Target: tRNA_anti-like, from Flavobacteriaceae

Target sequence: MNKTRIKILIFLLVISFGPYYIYQNVLYKDARDIDSEKSMLTITAENLEKEYASNPSQADSKYLNKTIEIEGIVSEVTDSSMVVDKKVFCKMNGKVKKTLLNKQINIKGRCIGYDDLFELAKFDQCSIQQN

Starting binder: SMYEEIRKIARAKIVELFEKIMPLLRKYQKGEATPEELKELKKLVKELEDALDKYFDDPEFEREVFDIATEIAIKNGFDEAYVRRAAEETAN

Folding the sequences together gives this model.
């Protein structure tokens, strides 16, 4: 797979939603520390995306703004983000090592919705869970 | 050279696609895209994927594609500081 293609798609995703994301965080007034929160549940990236694709409003009522743990294989890595099973985009709290590519991981983050254009569930404030 | 001609053709196609994509993507970002505009945007993104898959995975060409995408995004009203940071973070 061409790395340039993937990088450009992630770029388009980020710019299409980044300023909106910053605007949402200012309006929420939520002083949450997601990294210190317990996850509400653990779900595979594949199953989460399936729920969103089949019934977006129901999935939003269940997951939106909740701290969720996502299981899956790292399919893409950038400096500050990763994609899990090509289904879940995760904005990470810190720099991400490229060596995580293709590794099975658990990621905890806040669900911020689903992107119809790129067909990805979106998470922010994500951190890798050990053990 | 032959490689220079191929890159010129590729660059022209990439520019054409970004010029069509960015105004629609801006509408999508603002929640203003119609169902027809979203369908067209999906089609154009697929065309961009196909165009990028045809060309050699060359770091110099990749930088050029990111520069083109950045310039056209800014022209279409995306925030410059944000777009440049996004390009740096995703290109690396």
């Amino acid at each position: 797979m061409n790395k340039t293609r993937i990088k450009i798609l992630i770029f388009l995703l980020v710019i299409s939603f980044g300023p909106y994301y910053i605007y949402q965080n200012v309006l929420y007034k939520d002083a949450r520390d997601i990294d210190s929160e317990k996850s509400m549940l653990t779900i595979t990236a594949e199953n989460l995306e399936k729920e969103y694709a089949s019934n977006p409003s129901q999935a939003d009522s269940k997951y939106l703004n909740k701290t969720i743990e996502i299981e899956g294989i790292v399919s893409e890595v950038t400096d500050s983000s990763m994609v899990v099973d090509k289904k879940v985009f995760c904005k990470m709290n810190g720099k991400v090592k490229k060596t995580l590519l293709n590794k099975q991981i658990n990621i905890k983050g806040r669900c911020i919705g689903y992107d119809d254009l790129f067909e990805l569930a979106k998470f922010d404030q994500c951190s890798i869970q050990q053990n | 050279s032959m490689y220079e001609e191929i890159r010129k053709i590729a660059r022209a196609k990439i520019v054409e696609l970004f010029e069509k994509i960015m105004p629609l993507l801006r509408k999508y970002q603002k929640g203003e895209a119609t169902p027809e505009e979203l369908k067209e945007l999906k089609k154009l993104v697929k065309e961009l994927e196909d165009a990028l898959d045809k060309y050699f995975d060359d770091p110099e060409f990749e930088r050029e594609v990111f520069d083109i995408a950045t310039e056209i995004a800014i022209k279409n009203g995306f925030d410059e500081a944000y777009v440049r940071r996004a390009a740096e973070e995703t290109a690396n």

All structures and binding effects here are model predictions, not experimental findings.

## Trial 1

In this binder, E49Q is predicted to leave binding essentially unchanged. Glutamine lies against target R5 and L9 just as glutamate does, suggesting that the charge is dispensable here. The starting design remains the parent.

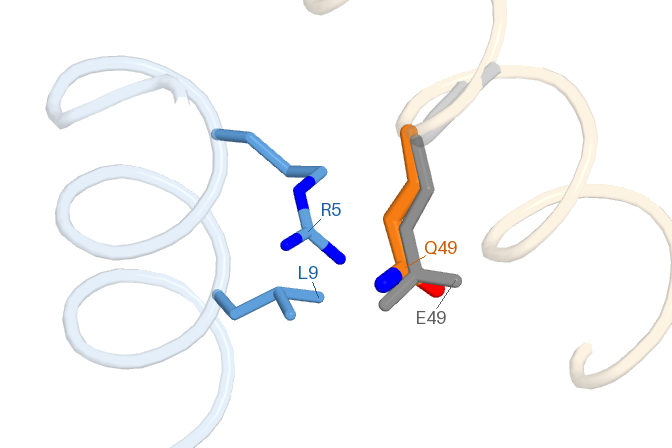
E49Q beside target R5 and L9, with the old side chain gray, the new one orange and target residues blue. Each close-up shows one of several predicted models, with close polar atoms joined by dashes; only those that persist from model to model count as bonds in the text.

## Trial 2

L41Y, A86K and T90S — predicted call: much worse. In the parent, L41 touches target L117, A86 touches F11, and T90 touches I10 and F11. The variant has no reliable placement, so crowding or lost hydrophobic contact is only a guess. The parent stays.

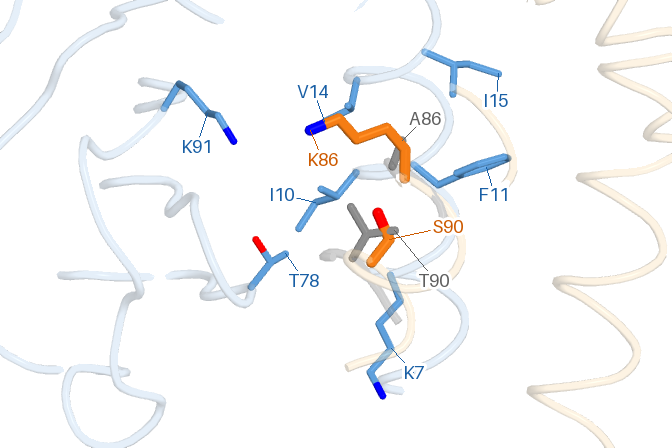
A86K and T90S with target residues including I10, F11 and V14.

## Trial 3

The binder is modified through L25F, and its predicted affinity holds steady. The ring keeps leucine's contacts with target L12, I15 and S16 and reaches L117 and F118. Binder M22 loses target I15, perhaps offsetting the gain. Leucine stays.

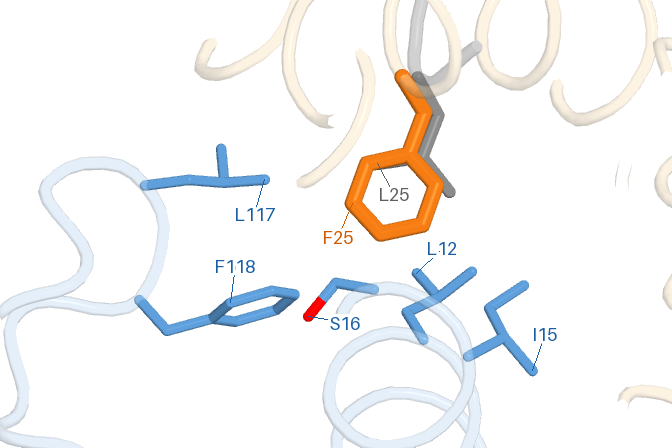
L25F with target L12, I15, S16, L117 and F118.

## Trial 4

Following E62K, I72T and A86Q, the binder is expected to bind more tightly than the parent. Q86 extends alanine's contact with target F11 to V14, plausibly covering more nonpolar surface. K62 still touches target T4 but gives up glutamate's hydrogen bond to it and salt bridge with K7. Position 72 makes no lasting contact either way. No substitution can be credited alone, and all three enter the new parent.

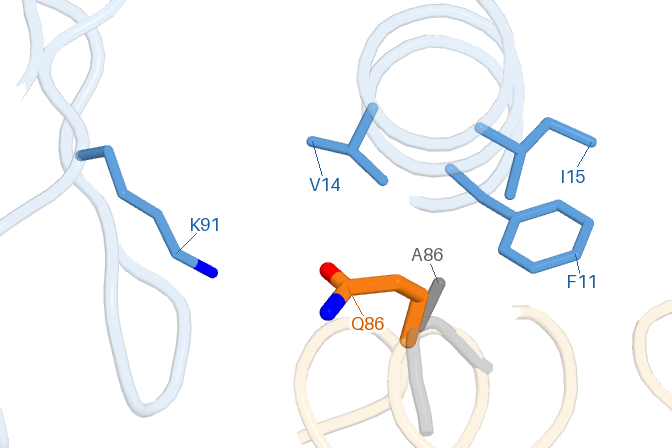
A86Q with target F11, V14, I15 and K91.

## Trial 5

In this binder, F18Y, T70A and E89Y reduce predicted binding. Y18 only grazes target I8, which phenylalanine rests against, and position 70 remains marginal to target F11. The parent's E89 hydrogen-bonds to target S80 and the D79 backbone and forms a salt bridge with K91. Y89 trades these for a bond to the T78 backbone and contact with T78, D79 and K98. Either new tyrosine could be costly, and the set is dropped.

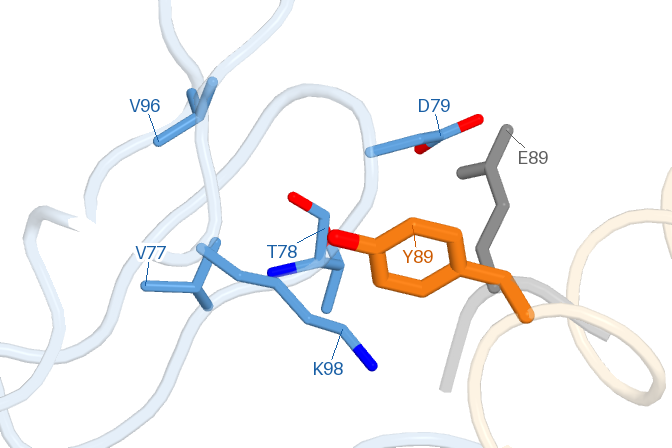
E89Y with target T78, D79 and K98, the old binder overlaid on the new pose.

## Trial 6

A81E — predicted call: no difference. Neither side chain on helix 4 makes lasting contact with the target, so the added charge apparently has no partner. The parent is kept.

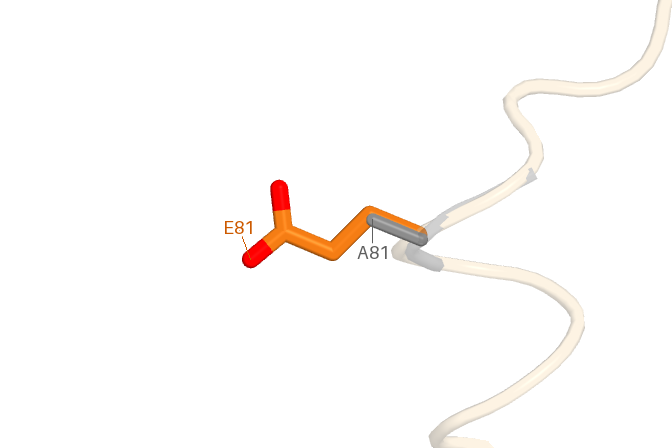
A81E, with no target residue near enough to draw.

## Trial 7

The binder acquires L52F, Y82W and E89I, and its modelled affinity falls sharply. In the parent, L52 lies against target R5 and I8, while Y82 touches I15 and G18 and hydrogen-bonds to the V14 backbone. Tryptophan lacks tyrosine's hydroxyl, and isoleucine cannot make E89's salt bridge. These are only possible causes, since the variant cannot be placed reliably. All are discarded.

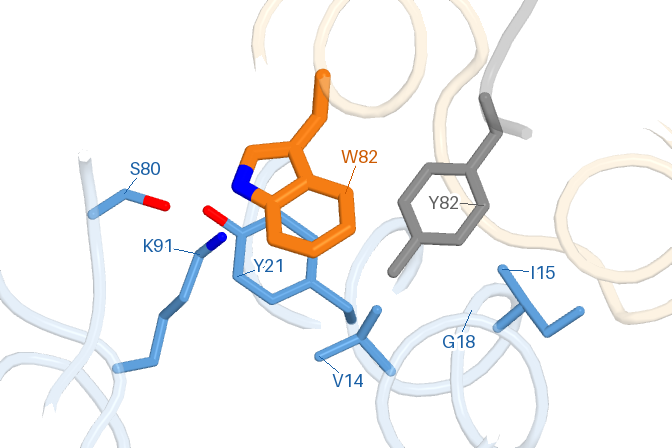
Y82W near target V14, I15 and G18, the variant overlaid on the parent's pose.

## Trial 8

Following T90I, the binder is expected to bind less tightly. Isoleucine retains threonine's contacts with target K7, I10 and F11, adds V14, and hydrogen-bonds to K7 through its backbone. The contacts do not explain the decline. T90 stays.

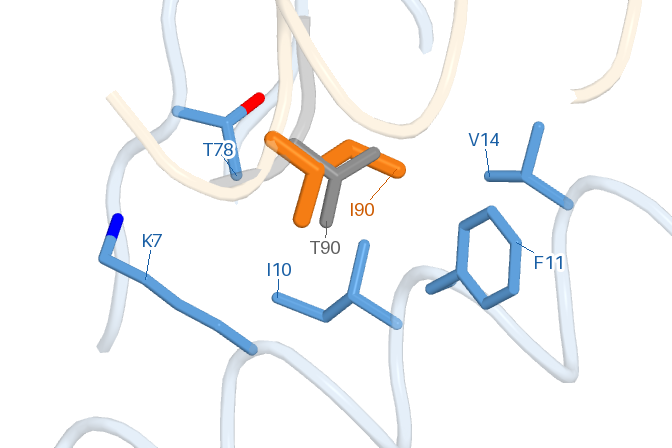
T90I with target K7, I10, F11 and V14.

## Trial 9

In this binder, L41S, E49D and A87Y leave predicted binding about the same. S41 still touches target L117, and D49 preserves the parent's salt bridge to R5 and contact with L9. Y87 only brushes target F11, despite being larger than alanine. Binder K42 gains a salt bridge with target E119 while T90 loses K7 and I10, so effects may cancel. The parent stands.

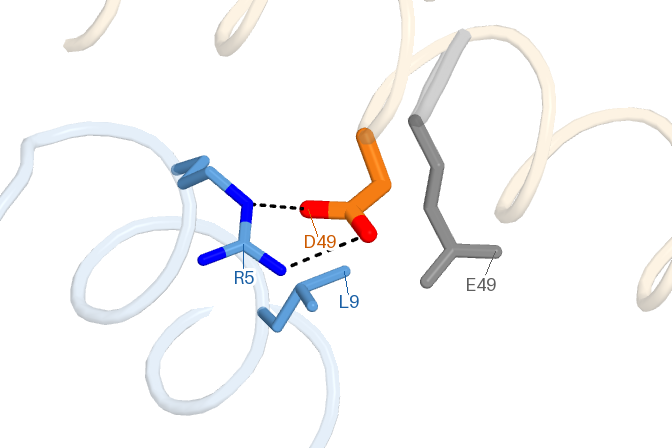
E49D with target R5 and L9.

## Trial 10

F61Q — predicted call: no difference. Phenylalanine only skims target T4, and glutamine makes no lasting contact. Binder D57 also loses hydrogen bonds to target K3 and T4, without evident net cost. F61 stays.

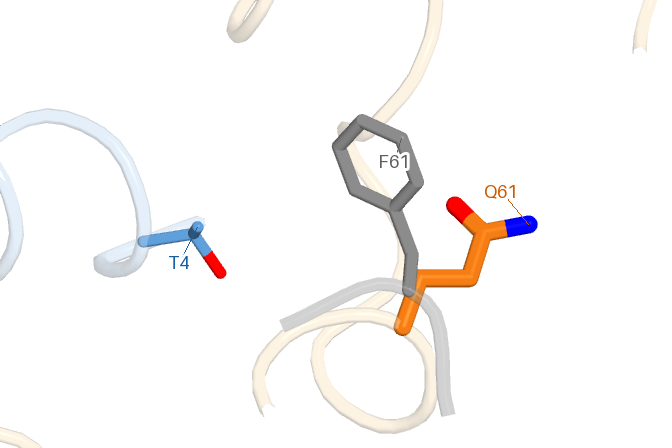
F61Q near target T4.

## Trial 11

The binder is modified through F78Y and E89P, and its predicted affinity drops steeply. Y78 keeps the contact with target I15. P89 loses the bonds to target D79, S80 and K91 and hardly reaches D79. Proline lacks both a carboxylate and a backbone NH and can distort a helix, making it the likelier cause, though it is not tested alone. Neither is kept.

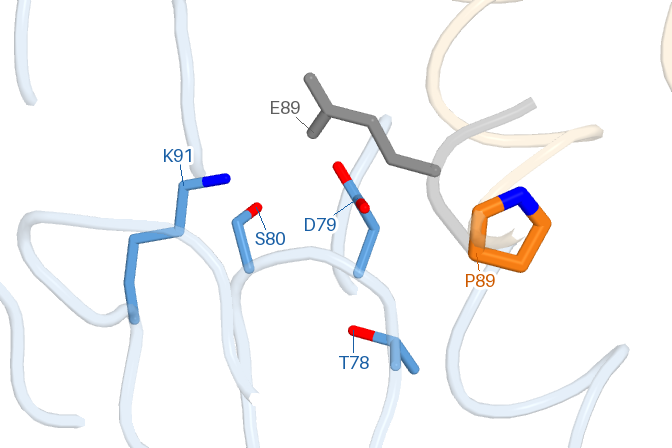
E89P with target T78, D79, S80 and K91.

## Trial 12

Following K13E and D57Q, the binder is expected to bind more tightly. Position 13 has no lasting target contact before or after. In the loop, Q57 keeps a hydrogen bond to target T4 and rests against N2 instead of K3. A longer, neutral side chain may suit the start of the target helix, but an indirect effect of E13 is also possible. Both join the parent.

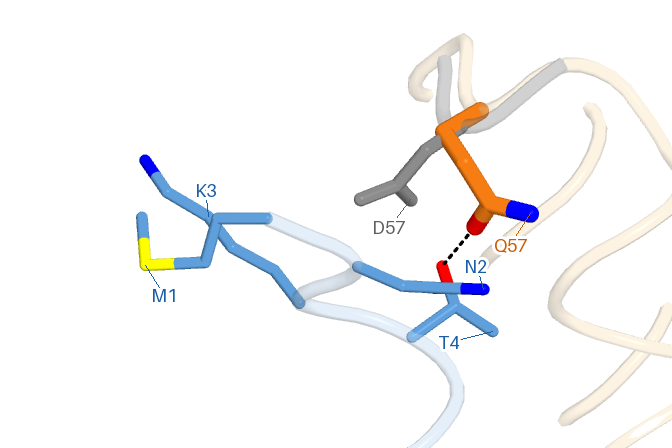
D57Q with target M1, N2, K3 and T4.

## Trial 13

In this binder, M22L, E49Q and Q86E greatly reduce predicted binding, and no dependable pose emerges. E49Q is neutral in trial 1, which points tentatively to the others. Branched leucine may fit target L12 and I15 less well than flexible methionine, and E86 would put a charge beside nonpolar F11 and V14. The parent is unchanged.

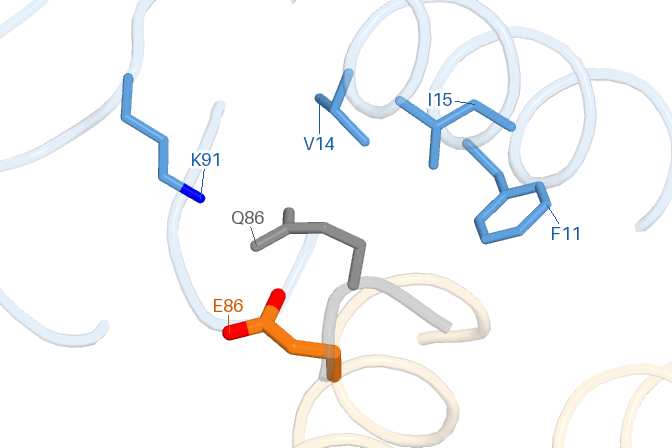
Q86E near target F11, V14 and K91, the variant overlaid on the parent's pose.

## Trial 14

Y28R — predicted call: better. Tyrosine hydrogen-bonds to target D115 and the L117 backbone. Arginine instead forms salt bridges with D115 and D116 while still lying against L117. Matching this acidic patch with a positive charge probably explains the gain, even though binder L38 loses target L117. R28 is carried forward.

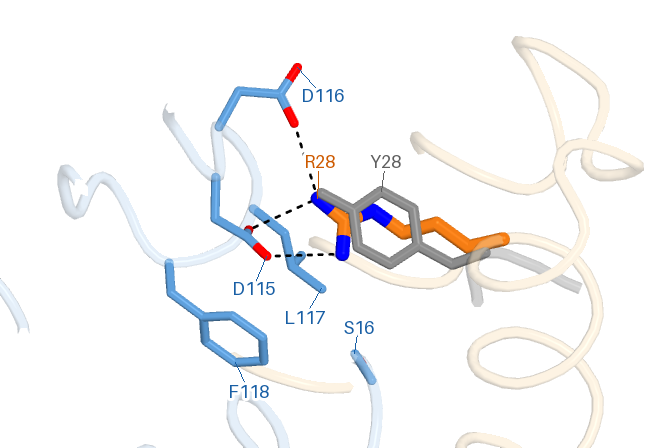
Y28R with target D115, D116 and L117.

## Trial 15

The binder takes on R28Y, Q57E and R85I, and its modelled affinity falls. Y28 hydrogen-bonds to target D115 but forfeits the salt bridges, and binder K42 loses its pairing with target E119. E57 keeps the hydrogen bonds to target T4 but leaves N2. Position 85 has no lasting contact either way. Given trial 14, losing R28 is the likeliest cause. The parent stays.

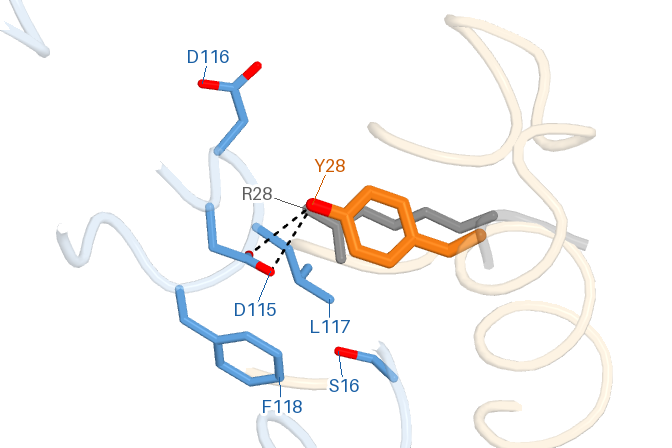
R28Y with target D115, D116 and L117.

## Trial 16

Following L48V, the binder is expected to bind about as tightly as the parent. Leucine only grazes target I8 and L12, so shorter valine seems to lose little by withdrawing from them. L48 stays.

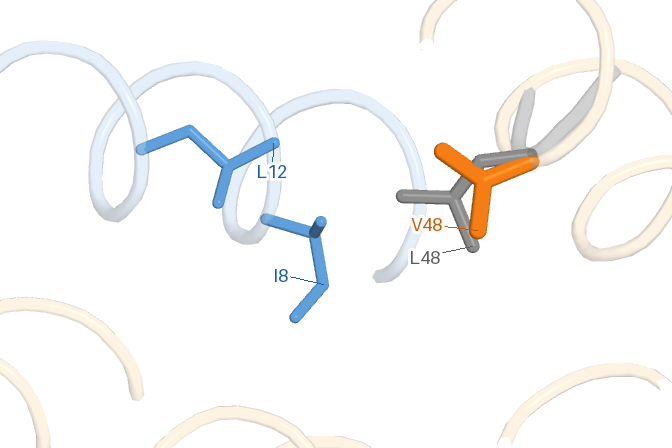
L48V near target I8 and L12.

## The best design

The design from trial 14 is the best overall, predicted to bind far better than the start. It carries K13E, Y28R, D57Q, E62K, I72T and A86Q.

Final binder: SMYEEIRKIARAEIVELFEKIMPLLRKRQKGEATPEELKELKKLVKELEDALDKYFQDPEFKREVFDIATETAIKNGFDEAYVRRQAEETAN

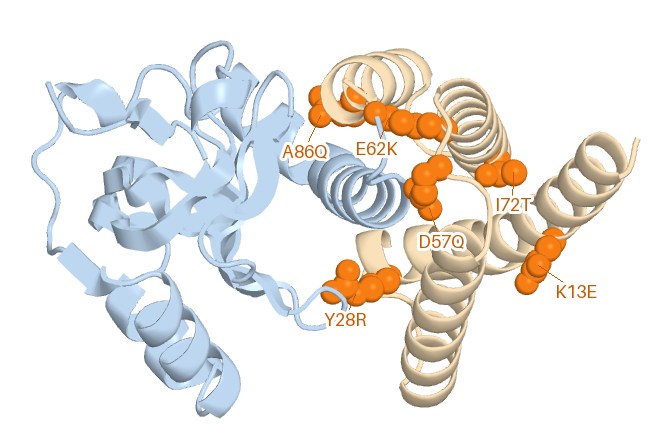
The final complex, with the target pale blue, the binder pale orange and side chains that differ from the start as orange spheres.

## What the target wants

The predictions favor a largely nonpolar surface around the target helix containing I8, F11, L12, V14 and I15. Binder F18, M22, L25, L52, V65, F66, A69, F78, Y82, V83 and A87 supply it, with Q86 and T90 alongside. Many of these are never varied alone, so their importance is inferred from contacts.

Around this core, the predictions favor complementary polar groups. The clearest case is arginine at binder position 28, facing target D115 and D116. Glutamate at 89 suits target S80 and K91, and every variant replacing it fares worse, though always with other substitutions. Q57 hydrogen-bonds to target T4, while binder D53 and K42 pair with target R5 and E119. K62 sits near the like charge of target K7 and has no demonstrated benefit of its own.

Binder positions 48, 49, 61 and 81 tolerate the substitutions tried. The predictions argue against isoleucine at 90 and, less directly, against proline at 89 or a charge at 86. Extra hydrophobic contact is not enough in itself, since neither F25 nor I90 improves predicted binding.